# Side-chain swaps in a nanobody against a bacterial addiction module toxin

A phenylalanine on a β-strand was the most distinctive residue of the site studied on this bacterial addiction module toxin. It lay beside a helical surface bearing two more aromatic rings, several lysines and an acidic patch. All structures and binding outcomes below came from computational prediction, and none was tested by experiment.

Target sequence: MYQVKFTSAFKKSYKRIKKRGLEMALLDEVIEKLRLGQTLEEKYRDHELKGNFVGFRECHIKPDWLLIYLIEDDILTLTLADTGSHADLFKM

Starting nanobody: QVQLQESGGGLVQAGGSLRLSCAASGRTFLLLRVGWFRQAPGKEREFVTAISIDLGVTNYADSVKGRFTISRDNAKNTAYLQMNSLKPEDTAVYYCAGSTRLSATEPKYFLYWGQGTQVTVSS

Predicted starting complex, target first:
Amino acid sequence: MYQVKFTSAFKKSYKRIKKRGLEMALLDEVIEKLRLGQTLEEKYRDHELKGNFVGFRECHIKPDWLLIYLIEDDILTLTLADTGSHADLFKM
Amino acid sequence: QVQLQESGGGLVQAGGSLRLSCAASGRTFLLLRVGWFRQAPGKEREFVTAISIDLGVTNYADSVKGRFTISRDNAKNTAYLQMNSLKPEDTAVYYCAGSTRLSATEPKYFLYWGQGTQVTVSS
Repeated sequence: MYQVKFTSAFKKSYKRIKKRGLEMALLDEVIEKLRLGQTLEEKYRDHELKGNFVGFRECHIKPDWLLIYLIEDDILTLTLADTGSHADLFKM
Repeated sequence: QVQLQESGGGLVQAGGSLRLSCAASGRTFLLLRVGWFRQAPGKEREFVTAISIDLGVTNYADSVKGRFTISRDNAKNTAYLQMNSLKPEDTAVYYCAGSTRLSATEPKYFLYWGQGTQVTVSS
């Protein structure tokens, strides 16, 4: 069971996604699973990120709806780093 | 684990105002959302409003929009419900509730509940 923290980027992206009318209950369900330390089902395609995101993980709420997060087991903390489409998160 | 305690209820005339408080204690880091439900005699418990802690995202039942405002003092682990333009139909026991979900509005997603505080609005 993890303490949940949010980055400023996640807070902005959450409000943007909600305003777009996406089903926020789907995101809630994934966050709850992660907070409880549950293994995500294969459909979420959870995996480790590389490059400047070493240590962070990415999972798919939907095919083009991503959640970027970090788990720090030594301090029992789940950090929600960002969320949104591939374009939202990785476009320059 | 998490204890919630309401205060601020009472008797008020129609058109008046009240402010309810909900103080959280215990393992408060488990809470992602705090809100208020109410239950009038002979009726089901109904959603009034909720706020997501840290995010500040709010939801209001249609029956209270424009009259009620939820807010939170995170340093005090306390949520507030400002109730203005009160009507006799607002008479109910008001319950503070806490959730580990960011967007919950249904009672089943609220795991922690206060004991309730009575609000009575006389005509």

Numbering is sequential along each chain, with no antibody scheme applied. The binder's CDR1 loop met the target around Q3 and V4. CDR2 covered the strand phenylalanine, F6, and the helical stretch from F10 to K18, while CDR3 reached the same aromatic rings and target D28, E29, E32 and R35. Each round applied one or two binder swaps to the running best and was judged against it.

## Round 1: L55M and L102I

Binder L55 in CDR2 lay against target F6, F10, K11 and Y14. L102 in CDR3 shared the three rings and made a backbone hydrogen bond to target D28. With methionine and isoleucine in their places, the design was far inferior by the score and could not be placed reliably. Both swaps kept the hydrophobic character, so shape may have mattered at one or both positions.

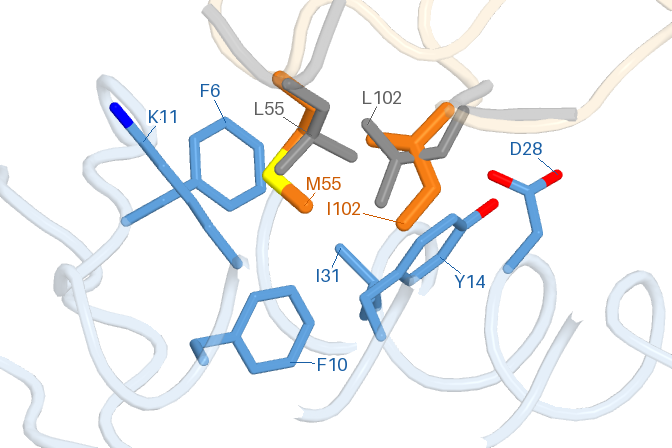
L55M and L102I near target F6, F10, Y14 and D28, with old side chains gray, new ones orange and target residues blue. Dashes in these pictures mark polar contacts in a single prediction; the text follows the consensus of the predictions, so the two can differ.

## Round 2: V57L and S103N

Binder V57 in CDR2 touched target Y14, K15 and K18, while S103 in CDR3 hydrogen-bonded to target D28 through both backbone and side chain. Swapping in leucine and asparagine gave a large predicted loss. No dependable binding mode emerged, perhaps because one of the larger side chains crowded the target.

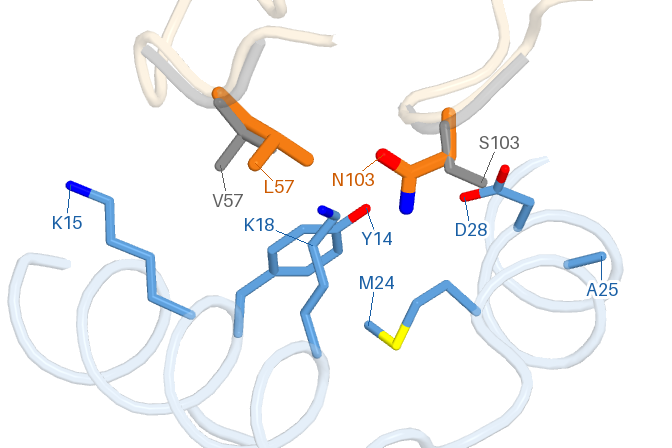
V57L and S103N, overlaid on the earlier pose, near target Y14, K15, K18 and D28.

## Round 3: L55I

Binder L55, resting on target F6, F10, K11 and Y14, was changed to its isomer isoleucine. The variant was predicted to bind more tightly and became the running best. I55 retained all three aromatic contacts and touched target K15 in place of K11. Branching closer to the backbone probably suited this surface while preserving the hydrophobic cover.

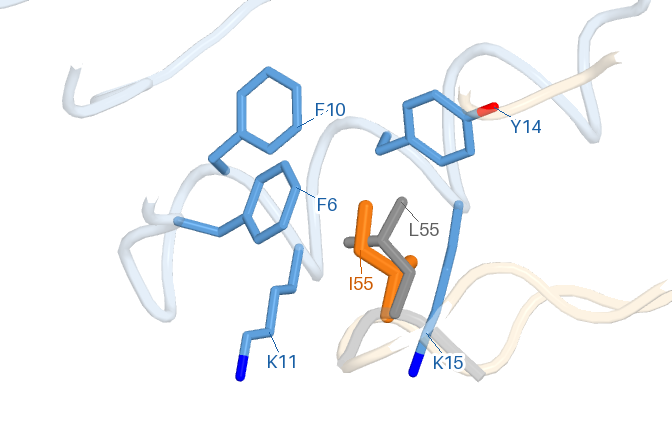
L55I among target F6, F10, K11, Y14 and K15.

## Round 4: V57Y and S103K

Binder V57, now against target Y14 and K18, became tyrosine, and S103, bonded to target D28, became lysine. Predicted affinity fell sharply, and the complex had no trustworthy arrangement. Lysine could in principle pair with the aspartate, but the added bulk of either swap may have prevented a close approach.

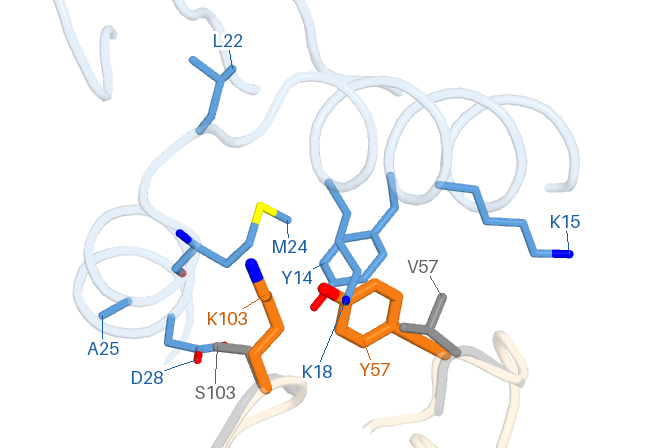
V57Y and S103K, overlaid on the earlier pose, near target Y14, K18, M24 and D28.

## Round 5: I55W and R101S

Binder I55 covered target F6, F10, Y14 and K15, and R101 in CDR3 leaned on target D28. Replacing them with tryptophan and serine was predicted to be very harmful. The binder's position became uncertain. The indole may have been too large for the aromatic patch, or serine too short to cover D28.

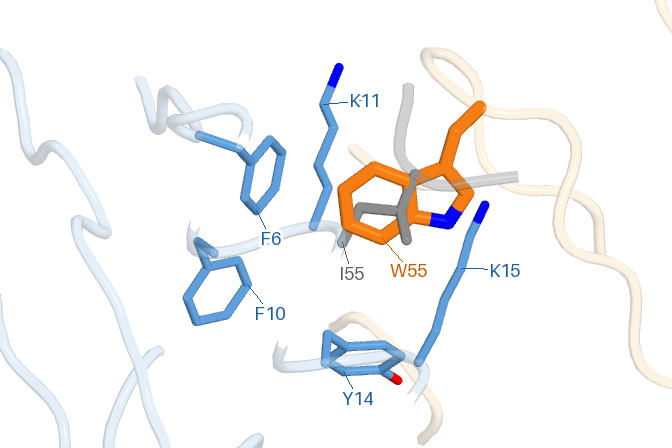
I55W beside target F6, F10, Y14 and K15.

## Round 6: D54M and T100Q

Binder D54 in CDR2, touching target F6, was swapped for methionine, and T100 in CDR3, touching target R35, for glutamine. The pair was predicted to bind much more weakly, with no reliable placement. Removing the acid near the target's lysines and lengthening the side chain at 100 were both plausible causes.

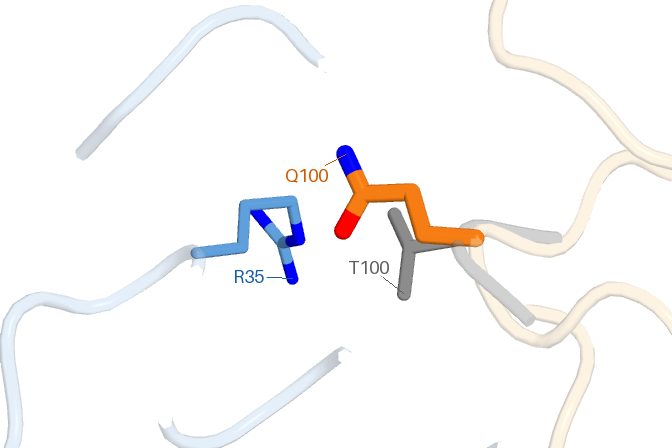
T100Q, overlaid on the earlier pose, beside target R35.

## Round 7: D54S and S103T

Serine replaced binder D54 next to target F6, and threonine replaced S103 at target D28. A large predicted loss followed, leaving the docking unresolved. Threonine kept the hydroxyl but added a methyl group that may not have fitted, although the lost charge at 54 could equally have been responsible.

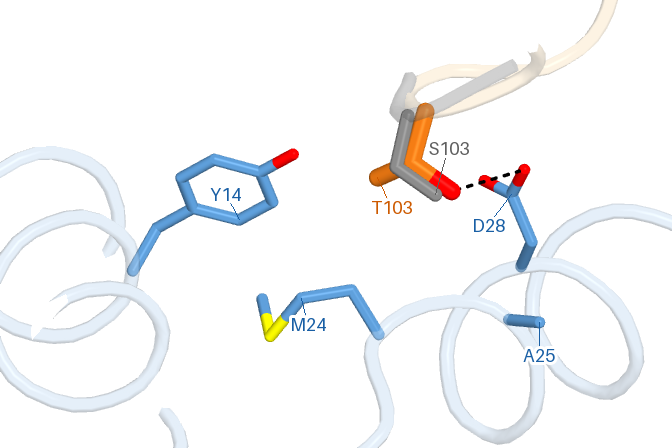
S103T near target Y14, M24, A25 and D28.

## Round 8: I55F and V57S

Binder I55, on target F6, F10, Y14 and K15, became phenylalanine, while V57, on target Y14 and K18, became serine. The result was inferior by the score. The binder adopted a different pose, in which F55 met target K5 and F6 and S57 had no consistent partner. The original aliphatic pair apparently held CDR2 against the helix better.

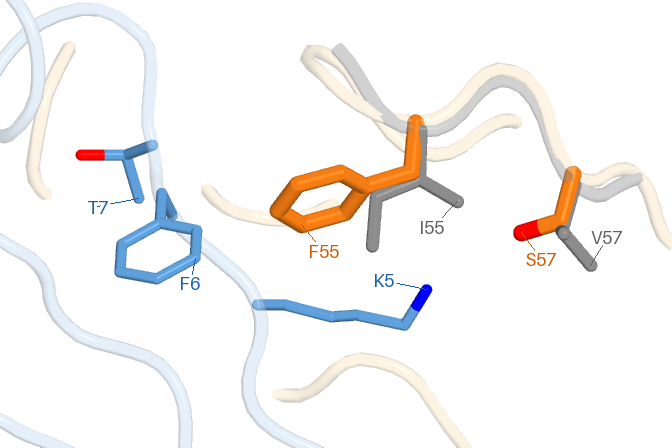
I55F and V57S with target K5, F6 and T7, the two binders superimposed.

## Round 9: S103M

Binder S103, with its backbone and side-chain hydrogen bonds to target D28, was changed to methionine alone. Predicted affinity dropped steeply, and no convincing complex was obtained. This isolated position 103 as sensitive. Together with the asparagine, lysine and threonine variants, it suggested little room for anything larger than serine.

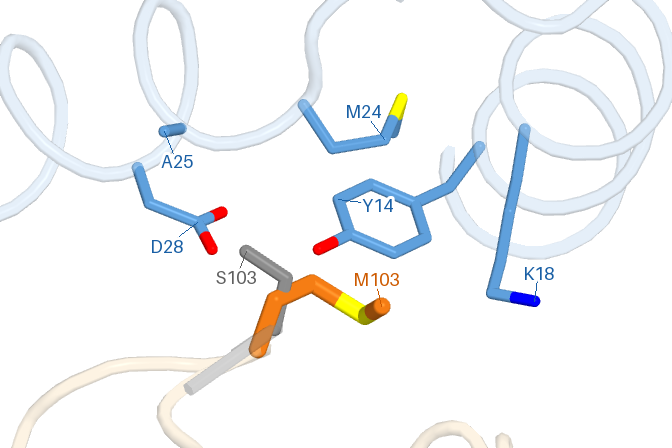
S103M near target Y14, K18, M24, A25 and D28.

## Round 10: L32Q and T100W

Binder L32 in CDR1 sat on target V4, and T100 on target R35. The glutamine and tryptophan variant was far inferior by the score and lacked a well-defined pose. A polar amide may have matched the valine poorly, or the indole may have crowded R35.

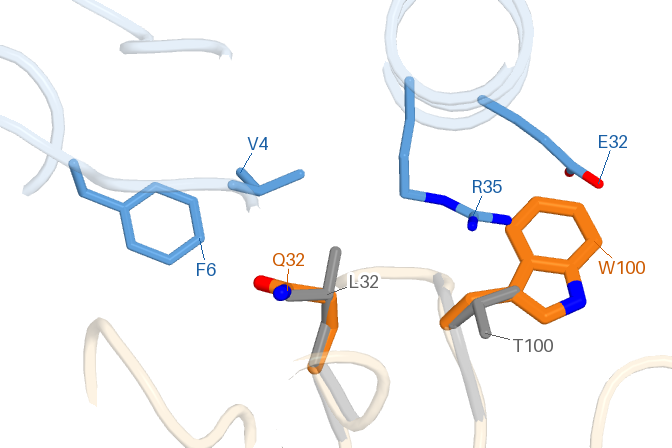
L32Q and T100W, overlaid on the earlier pose, near target V4, F6, E32 and R35.

## Round 11: R101Y

Binder R101 had formed a salt bridge with target E29 at the start, but in the running best it only rested on D28. Tyrosine here gave a predicted gain and was carried forward. Y101 lay across target D28 and E32. A broad, rigid ring probably covered this helix better than a flexible arginine that had lost its charge partner.

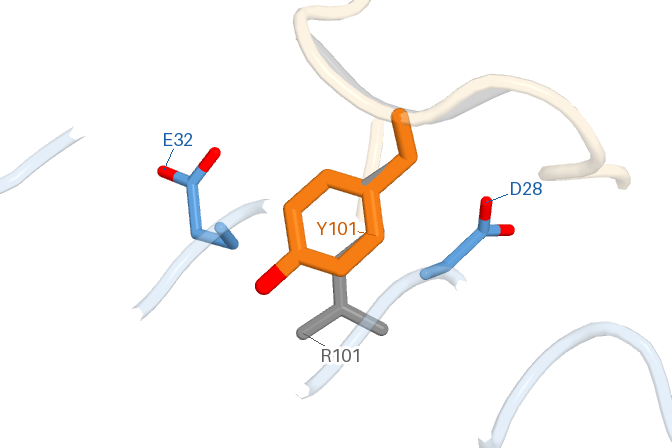
R101Y beside target D28 and E32.

## Round 12: L32I and T100V

Binder L32 touched target V4, while T100 now hydrogen-bonded to target E32 as well as touching R35. Isoleucine and valine, though conservative choices, were together predicted to be very harmful. The pose could not be established. Valine resembles threonine but lacks its hydroxyl, so losing the E32 bond was a possible cause, as was the altered branching at binder position 32.

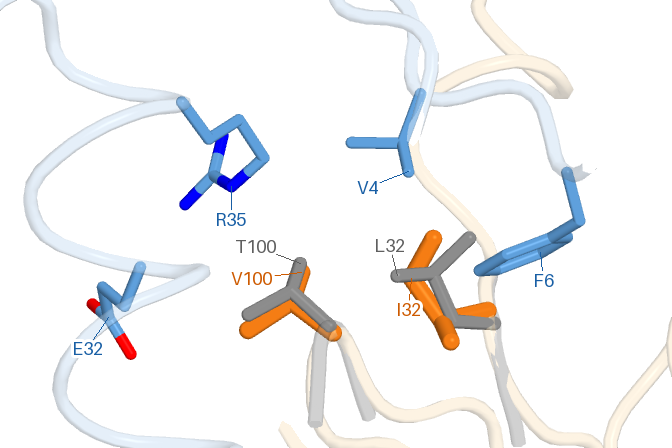
L32I and T100V near target V4, F6, E32 and R35.

## Round 13: Y109K

Binder Y109 in CDR3, which had no lasting contact with the target, was swapped for lysine. Predicted affinity was essentially unchanged, and the swap was not adopted in this round. K109 formed a salt bridge with target E29. Exposed charge pairs often contribute little because they compete with water, which may have applied here.

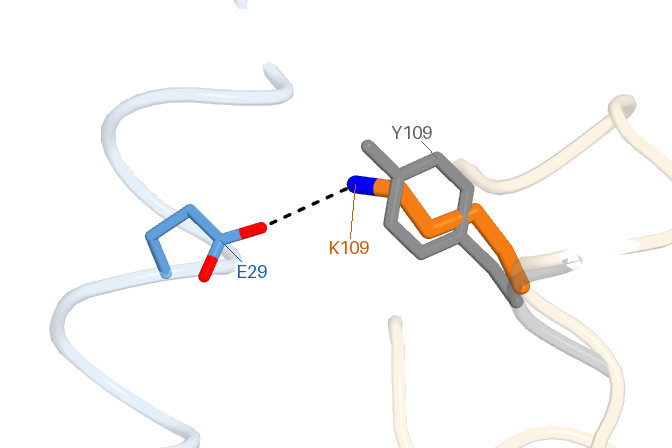
Y109K beside target E29.

## Round 14: Y101G and S103I

Glycine replaced binder Y101, which spanned target D28 and E32, and isoleucine replaced S103 at D28. The design was predicted to bind far more weakly and found no credible pose. Removing the ring and enlarging position 103 could each have disrupted the fit of CDR3.

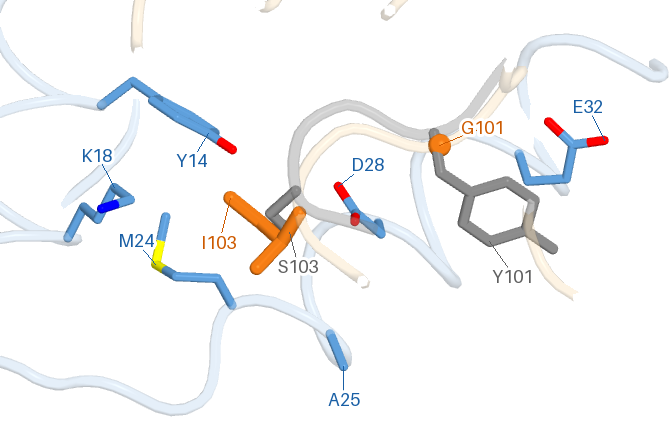
Y101G and S103I near target Y14, M24, D28 and E32.

## Round 15: T58P

Binder T58 in CDR2, which only grazed target K18, became proline. The swap produced a predicted loss. P58 made no persistent contact, and binder L102 left target F10. Elsewhere, binder L32 reached target F6, and binder L102 and A104 gained backbone hydrogen bonds to target Y14 and D28, respectively. These contacts did not explain the loss, though proline may have strained the backbone.

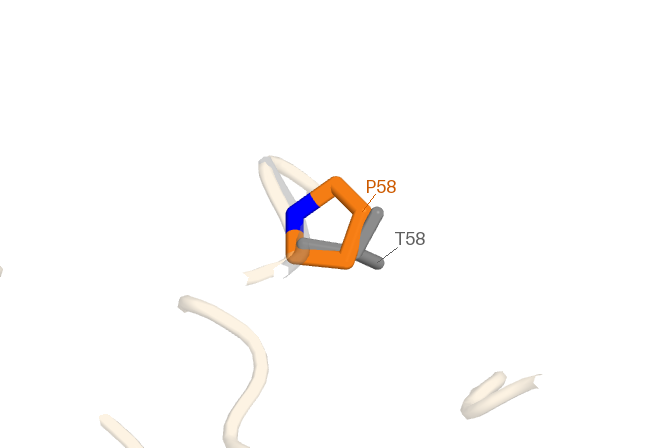
T58P, with no target residue close enough to be drawn.

## Round 16: D54E and Y109K

Binder D54, by now touching target F6 and salt-bridged to K11, was lengthened to glutamate, and the unengaged Y109 again became lysine. Predicted affinity rose, and both swaps were retained. E54 kept both contacts, K109 paired with target E29, and binder L32 gained target F6. Since Y109K alone had been neutral, the gain likely depended on D54E, alone or in combination. The longer acid may have reached K11 more easily.

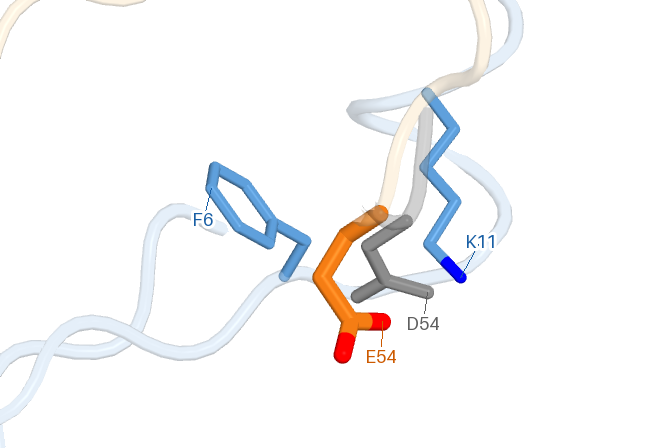
D54E beside target F6 and K11.

## Round 17: R33S and S103A

Binder R33 in CDR1, which had no regular target partner, became serine, and S103, doubly bonded to target D28, became alanine. This design was superior by the score, so both swaps were kept. S33 stayed unengaged, A103 retained only the backbone bond to D28, and binder L102 lost target F10. The contacts did not account for the gain, and neither swap was isolated. The hydroxyl at 103 was evidently dispensable here, consistent with small size mattering more.

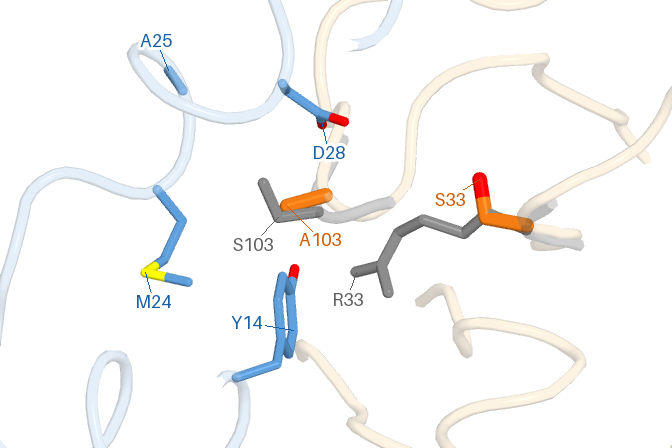
R33S and S103A, with target Y14, M24, A25 and D28.

## The design combining R33S, D54E, L55I, R101Y, S103A and Y109K

The round 17 design was the best overall. It was far superior to the starting nanobody by the score, and its interface was predicted with confidence.

Final nanobody: QVQLQESGGGLVQAGGSLRLSCAASGRTFLLLSVGWFRQAPGKEREFVTAISIEIGVTNYADSVKGRFTISRDNAKNTAYLQMNSLKPEDTAVYYCAGSTYLAATEPKKFLYWGQGTQVTVSS

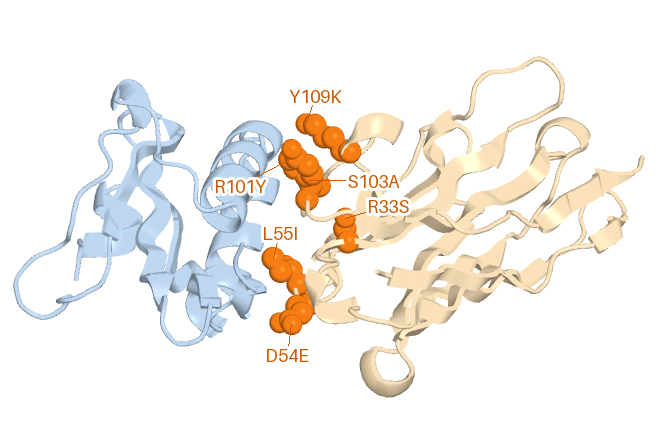
The whole final complex, with the target pale blue, the binder pale orange and the side chains that differ from the start as orange spheres.

## What the predictions favored at this site

The predictions favored medium-sized aliphatic side chains over the target's aromatic patch. Binder I55 covered target F6, F10, Y14 and K15, supported by V57 on Y14 and K18 and by L102 on F6 and Y14. Along the strand, binder L32 met target V4 and F6, and F29 met Q3. An acid suited binder position 54, with glutamate pairing with target K11 in the best design.

On the acidic patch, the predictions favored tyrosine at binder 101, lying over target D28, E29 and E32, and threonine at 100, bonding to E32 and touching R35. Position 103 called for a small residue, alanine or serine, with the binder backbone at 102 and 103 hydrogen-bonded to target D28. The salt bridge from binder K109 to target E29 was predicted to be harmless but brought no clear gain alone.

The clearest things to avoid were methionine at binder 103 and proline at 58, each tested singly. Other enlargements at 103, aromatics or methionine at 55, loss of the acid at 54, very small residues at 101, and the replacements tried at 32, 57, 100 and 102 were disfavored only in paired swaps, so their individual effects remained uncertain.